# Fitting a nanobody around a helical glutamate

A glutamate projects from a helix of our target, a GGDEF domain-containing protein from Cypionkella sp., and the starting nanobody surrounds it with aromatic rings and hydrogen bonds. Every structure and outcome here is computed, so treat each as a plausible guess rather than a measurement.

Target: MFDVDRFKRVNDVYGHPAGDSVLRTLAQRGLGVLRESDLLGRIGGEEFAVLLPATNAIGAAELAERLRVAFADTPVIVNTSPLQVTASFGICGLNGELTGVDDWMAVADKLVYQAKSNGRNQCMSNAALTIIE

Starting nanobody: QVQLQESGGGSVQAGGSLKLSCAASGRSISTLTIGWFRQAPGQDREFVATIFWSGSTLYADSVKGRFTISRDNAKNTGYLQMNSLKPEDTAVYYCAAFEFDPRRGRYANTYWGQGTQVTVSS

Predicted structure:
Amino acid sequence: MFDVDRFKRVNDVYGHPAGDSVLRTLAQRGLGVLRESDLLGRIGGEEFAVLLPATNAIGAAELAERLRVAFADTPVIVNTSPLQVTASFGICGLNGELTGVDDWMAVADKLVYQAKSNGRNQCMSNAALTIIE
Amino acid sequence: QVQLQESGGGSVQAGGSLKLSCAASGRSISTLTIGWFRQAPGQDREFVATIFWSGSTLYADSVKGRFTISRDNAKNTGYLQMNSLKPEDTAVYYCAAFEFDPRRGRYANTYWGQGTQVTVSS
Repeated sequence: MFDVDRFKRVNDVYGHPAGDSVLRTLAQRGLGVLRESDLLGRIGGEEFAVLLPATNAIGAAELAERLRVAFADTPVIVNTSPLQVTASFGICGLNGELTGVDDWMAVADKLVYQAKSNGRNQCMSNAALTIIE
Repeated sequence: QVQLQESGGGSVQAGGSLKLSCAASGRSISTLTIGWFRQAPGQDREFVATIFWSGSTLYADSVKGRFTISRDNAKNTGYLQMNSLKPEDTAVYYCAAFEFDPRRGRYANTYWGQGTQVTVSS
């Protein structure tokens, strides 16, 4: 799960059409990083969910870091002007403690909130990252 | 393709500090993610810390605030600075390197070092 950093400010300063362009651009970059088996969906105004089938915790963290850098390192062009836009990421694996989509999304949302509280433009992950090799 | 050698382990009193090194050869680590893991006798290998190719870091809750992972790409070496050591930190510490290629698959080769012993006496 990820949330676009300071998105309200983008809308306030540049208007809603610019905000929509930012969201569209970031979604297109996300799809460029993801494989066909992965799913990217918008779940709120500036919130997105990514599903990574058959992916362990470190693989999910690596992918989230790839997305974060893809957003942070390339400006979004709005009316010929470059705009730096970042996102904050929450990484949650399904395990025996989570009993459904609602539980999974609640944990991921808390992790996104923690990433924002810790300074934004970063990834947060639940529990110990385990390598299944 | 990449070979990892840990060093800097040893014995230290509780509250002490150690700095582990992970020297890589055969390939540059600049595009790799470096991780530290540990294994106490009779337990599974446990995640300690990771530093991504981007420079971002993640820590296990049990070491957050006490351990600092770093890397020096020019020296082809990863580091784990361990402060405020506790007897429960006693384990064999393993360095790992992760090669990730999302265009050809979700996982690539994981390379492991041979491990270095850390013993923390009370």

Numbering runs sequentially along each chain, and replacements are always in the nanobody, whose binding loops are CDR1, CDR2 and CDR3.

## A96E+G105Y

Problem: In CDR3, A96 has no steady target contact, and G105 grazes target R35. Is A96E+G105Y predicted to bind more strongly or weakly than the start?

Solution: Far more weakly. No reliable pose emerges, so contacts cannot tell us why.

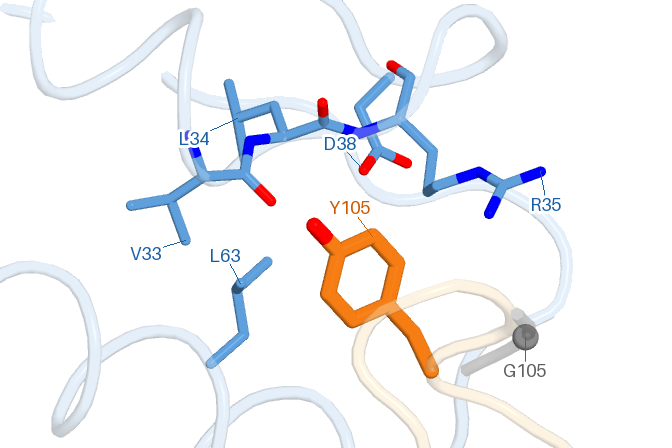
G105Y overlaid on the earlier pose, with the old residue gray, the new orange, and target residues including R35 and D38 blue. Each close-up shows one of several predicted models, with close polar atoms joined by dashes; the discussion ignores those that don't recur across predictions.

## G105Y+T110V

Problem: G105 brushes target R35, and T110, also in CDR3, brushes target E133. True or false: G105Y+T110V costs predicted binding.

Solution: True, binding is expected to fall. Pose and cause are uncertain, and we keep the start.

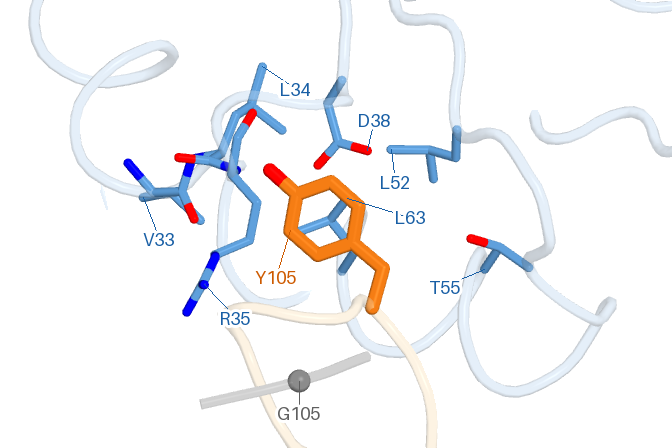
G105Y overlaid on the earlier pose, near target R35, D38 and T55.

## F98G+T110V

Problem: CDR3's F98 rests against target I131, while T110 skims target E133. Does F98G+T110V favour or disfavour modelled complex formation?

Solution: It favours it, giving the best design so far. Neither new residue holds a steady contact, but binder F100 gains target G59, and binder P102 gains target R66. Removing the ring may let the loop settle, though neither replacement is tested alone.

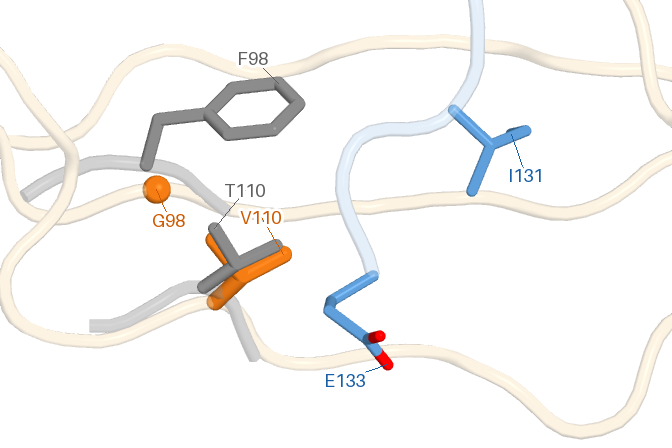
F98G+T110V beside target I131 and E133.

## F52Y+L58I

Problem: In CDR2, F52 covers target A61, E62 and E65, and L58 meets target L129. Which way does F52Y+L58I shift predicted affinity?

Solution: Sharply downward, with no dependable pose. Perhaps the fit is too close for an added hydroxyl or altered branching.

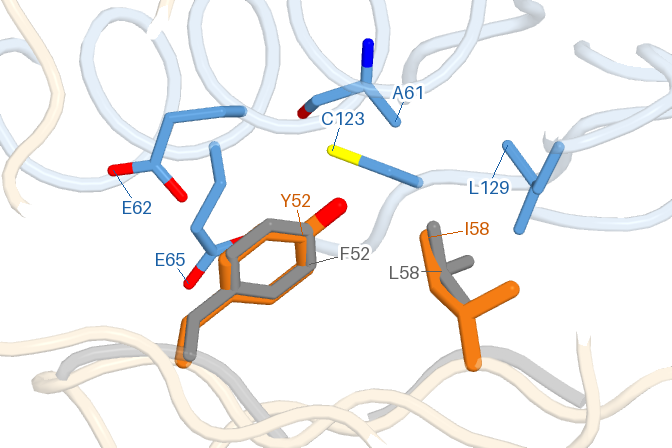
F52Y+L58I with target A61, E62, E65 and L129.

## F100N

Problem: CDR3's F100 nestles among target G59, E62, L63 and R66. Is F100N a stronger or weaker predicted binder than the best design so far?

Solution: Much weaker, and it cannot be placed reliably. A small polar amide probably cannot replace the ring's broad contact with the helix.

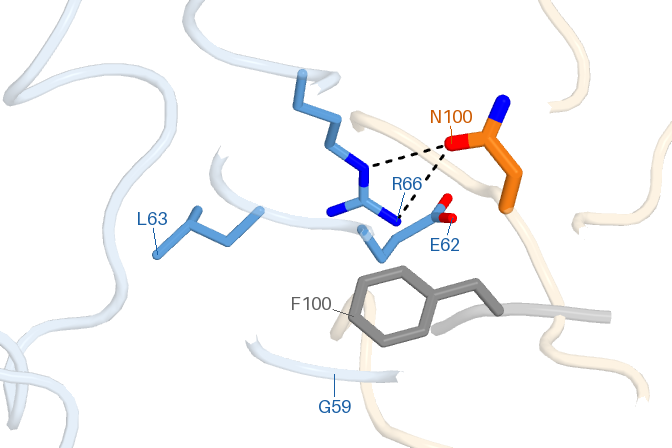
F100N among target G59, E62, L63 and R66.

## A96E

Problem: A96 still has no lasting target contact. True or false: A96E alone costs predicted binding.

Solution: False; modelled binding improves, and we keep it. E96 lies against target I131 and I132 and hydrogen-bonds to the latter's backbone. Its longer reach probably secures the target's tail. Notice that a replacement from a losing pair can succeed in another setting.

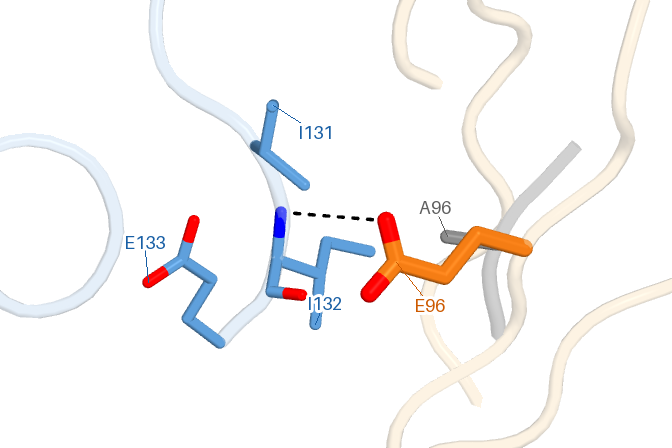
A96E beside target I131, I132 and E133.

## T33R+F100N

Problem: CDR1's T33 hydrogen-bonds to target E62, while F100 covers that glutamate and its neighbours. Is predicted complex formation favoured or disfavoured by T33R+F100N?

Solution: Strongly disfavoured, with no credible pose. F100N already does harm alone, so we cannot judge the arginine.

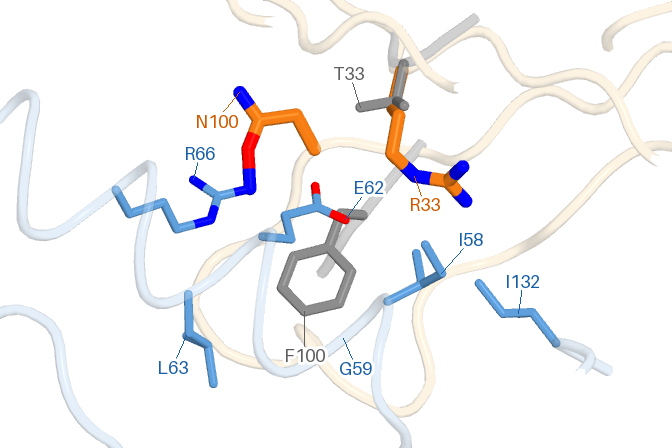
T33R+F100N around target E62, L63 and R66.

## L58E+E96A

Problem: L58 now only grazes target A61, and E96 holds target I131 and I132. Predict how L58E+E96A shifts affinity.

Solution: Computed affinity drops steeply, and the pose is unresolved. Undoing A96E plausibly contributes, and a charge at binder position 58 may add to the loss.

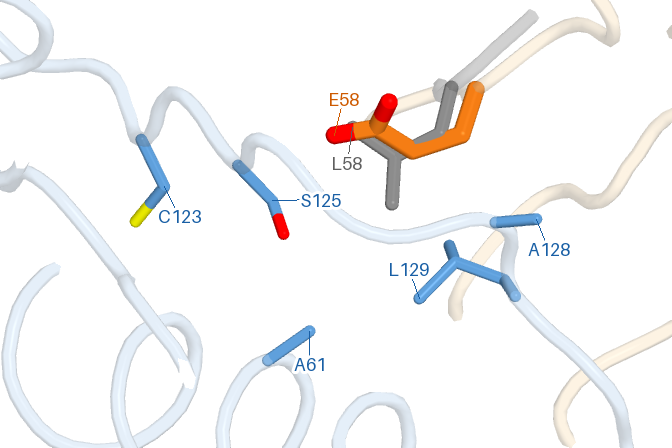
L58E near target A61, C123 and L129.

## F52L+S54G

Problem: F52 contacts target I58, A61, E62 and E65, and its CDR2 neighbour S54 hydrogen-bonds to target E65. Should we expect F52L+S54G to bind more strongly or weakly?

Solution: More weakly, by prediction. L52 loses target I58 but keeps the others. The backbone of G54 bonds to target R68, and those of binder G55 and S56 to target E65, apparently too little to repay the lost ring and hydroxyl.

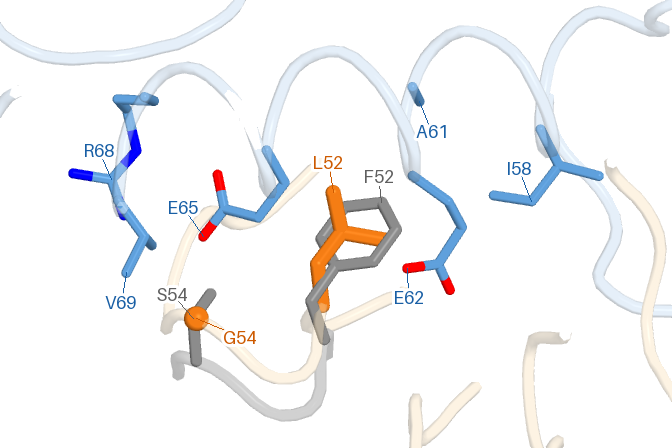
F52L+S54G with target I58, E62, E65 and R68.

## G98I

Problem: G98 makes no steady contact with the target. True or false: G98I costs predicted binding.

Solution: True, and heavily, leaving no trustworthy pose. Together with the earlier gain when phenylalanine goes, this suggests the position needs glycine's smallness or flexibility.

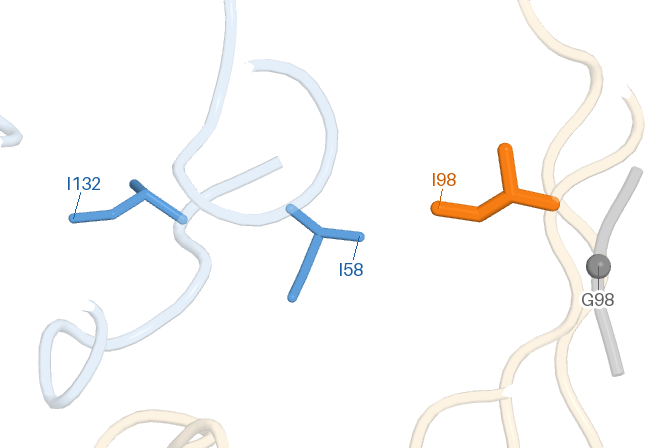
G98I near target I58 and I132.

## T33W+E96A

Problem: T33 hydrogen-bonds to target E62, and E96 to the backbone of target I132. Does T33W+E96A favour or disfavour the modelled complex?

Solution: It strongly disfavours it, and no clear pose remains. Both bonding side chains are gone, and tryptophan may crowd the helix, but we cannot divide the blame.

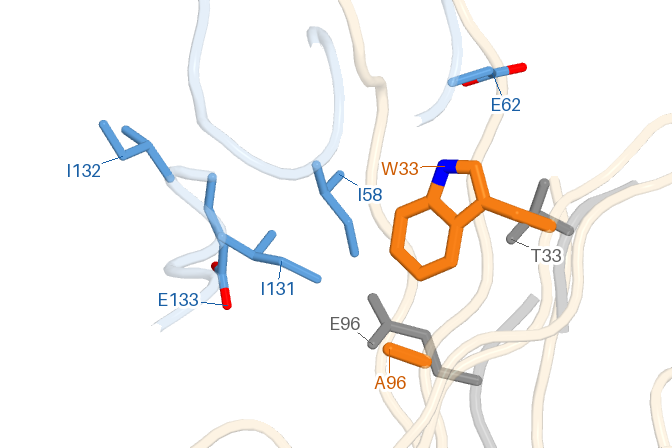
T33W+E96A with target E62, I131 and I132.

## S54Y+P102W

Problem: S54 bonds to target E65, and CDR3's P102 leans on target R66. In which direction does S54Y+P102W move expected affinity?

Solution: Far downward, without a settled pose. Either large ring may lack room against the helix.

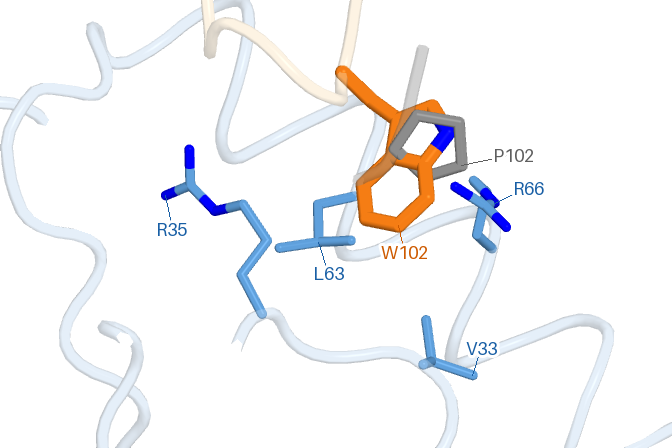
P102W near target V33, R35, L63 and R66.

## R104K+Y107L

Problem: In CDR3, R104's backbone bonds to target R35, while Y107 touches target I58 and hydrogen-bonds to target E62. Is R104K+Y107L a stronger or weaker predicted binder?

Solution: Far weaker, with its placement uncertain. Lysine keeps the charge, whereas leucine loses both ring and hydroxyl, making Y107L the likelier, though unproven, cause.

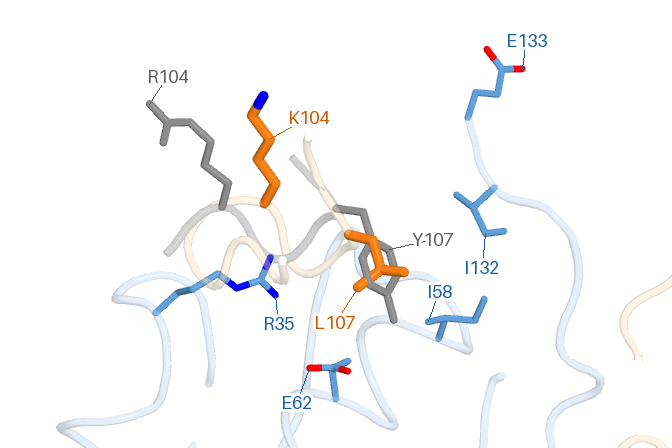
R104K+Y107L with target R35, I58 and E62.

## S56G+A97E

Problem: CDR2's S56 hydrogen-bonds to target E65 and R68, and CDR3's A97 has no stable target contact. True or false: S56G+A97E costs predicted binding.

Solution: False; computed binding improves, making this the best design so far. G56 only brushes the old partners, and E97 grazes target I131. However, binder T33 now meets target I131, and framework F37 and R45 meet target I132. Better seating of the tail may outweigh the lost bonds.

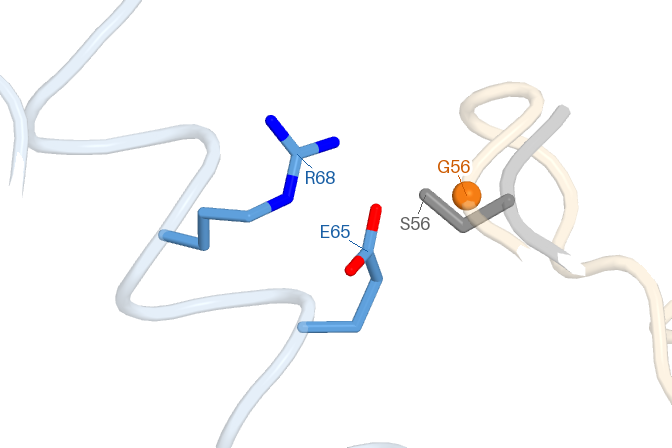
S56G beside target E65 and R68.

## R104S+G105Y

Problem: R104's backbone bonds to target R35, and G105 lightly touches target R35, T55 and G59. Is predicted complex formation favoured or disfavoured by R104S+G105Y?

Solution: Favoured, and both replacements carry forward. S104 merely skims target R35 and A54, but Y105 fits against target R35, D38, T55 and L63, hydrogen-bonding to D38 and the R35 backbone. Binder W53 trades its bond to target E62 for contact with E65. The tyrosine plausibly fills a partly polar hollow, although its earlier losses suggest that this depends on the surrounding sequence.

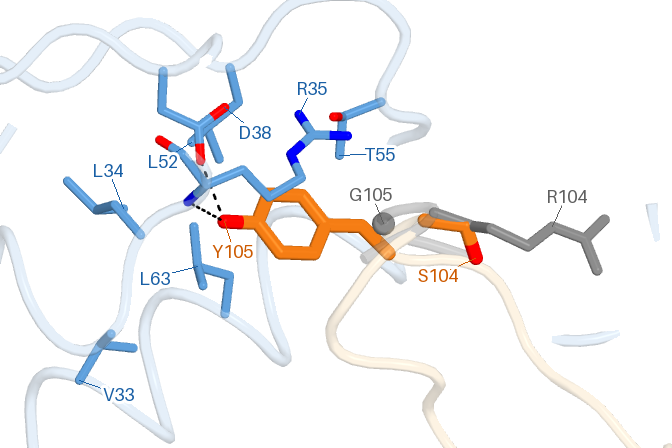
R104S+G105Y with target R35, D38, T55 and L63.

## E96W+Y105S

Problem: E96 now lies along target T130 to I132, bonding to their stretch of backbone, and Y105 holds target R35, D38, T55 and L63. Predict how E96W+Y105S shifts affinity.

Solution: Modelled affinity falls greatly. W96 touches target I58 and I132 without hydrogen bonds, S105 keeps only target T55, and contacts along the tail rearrange. Weakening two anchors probably explains the drop.

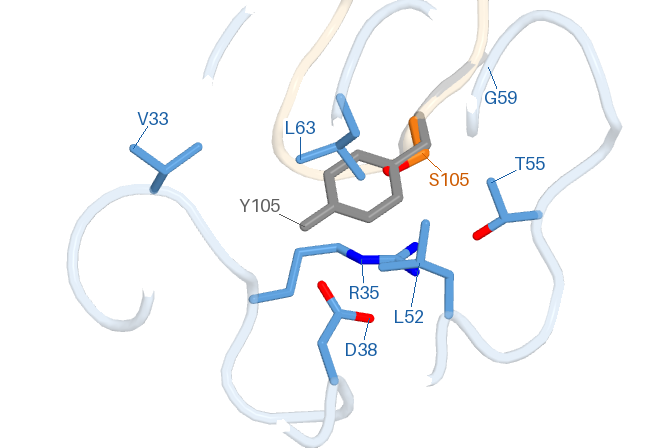
Y105S near target R35, D38, T55 and L63.

## F100N+S104E

Problem: F100 still sits among target G59, E62, L63 and R66, while S104 grazes target R35 and A54. Is F100N+S104E expected to bind more strongly or weakly?

Solution: Far more weakly in the prediction, with no convincing pose. Losing the ring could suffice, so the glutamate's effect is unknown.

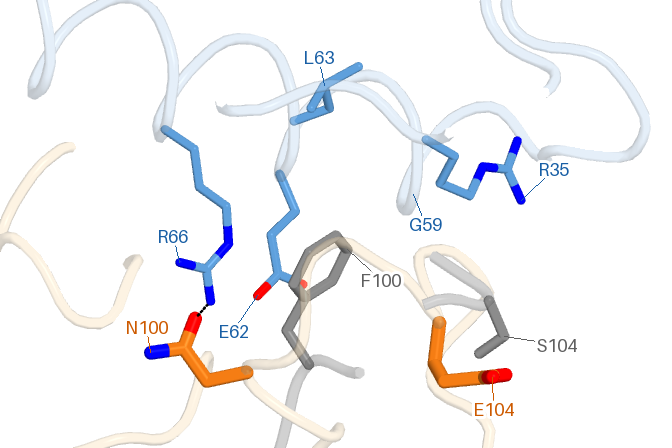
F100N+S104E with target R35, E62, L63 and R66.

## W53M+S54A

Problem: In CDR2, W53 lies across target E65, R66 and V69, and S54 bonds to target E65. True or false: W53M+S54A costs predicted binding.

Solution: True, a great deal, and no firm pose emerges. The helix may need the broad indole, the serine hydroxyl, or both.

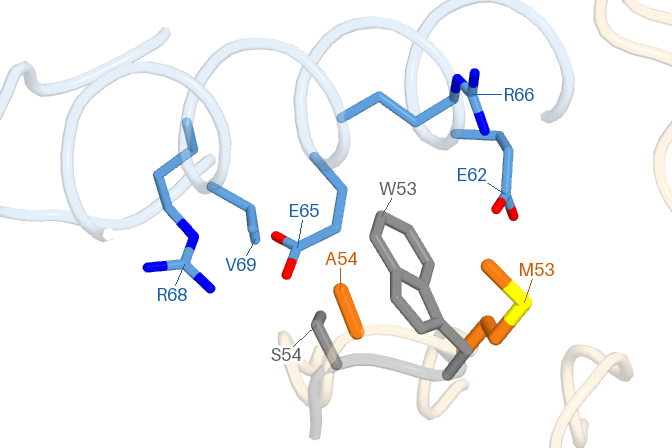
W53M+S54A beside target E65, R66 and V69.

## S56G+A96E+A97E+F98G+R104S+G105Y+T110V

The best design overall carries these replacements. Its interface is confidently modelled, and it is predicted to bind far better than the start.

Final nanobody: QVQLQESGGGSVQAGGSLKLSCAASGRSISTLTIGWFRQAPGQDREFVATIFWSGGTLYADSVKGRFTISRDNAKNTGYLQMNSLKPEDTAVYYCEEGEFDPRSYRYANVYWGQGTQVTVSS

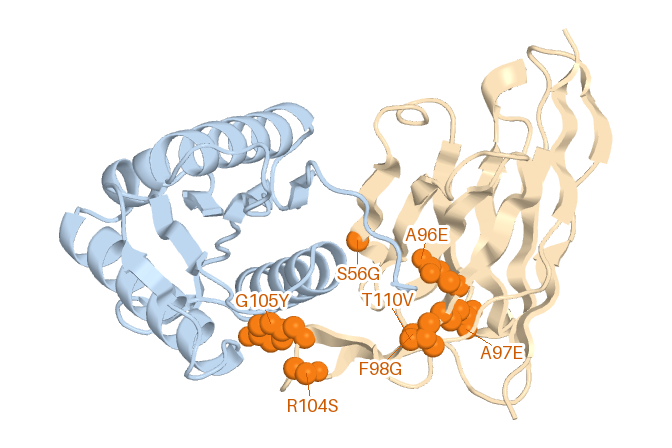
The final complex, with the target pale blue, the binder pale orange, and side chains differing from the start as orange spheres.

So what does this target want? Along its helix, the predictions favour aromatic binder residues at F52, W53, F100 and Y107, with the clearest evidence for F100. Hydroxyls on binder T33 and Y107 answer target E62, and that on S54 answers target E65. Beside the helix, binder Y105 offers a ring and hydrogen bonds to target R35 and D38, given a suitable CDR3.

At the target's tail, the predictions favour glutamate at binder position 96 to bond with the backbone, supported by binder F37, R45, F47, L58 and W112, and glycine at 98. They argue against isoleucine at 98 and asparagine at 100. Less certainly, since those replacements come in pairs, they also discourage removing the other interface rings, adding bulk at 33, 54 or 102, or altering 52 and 58.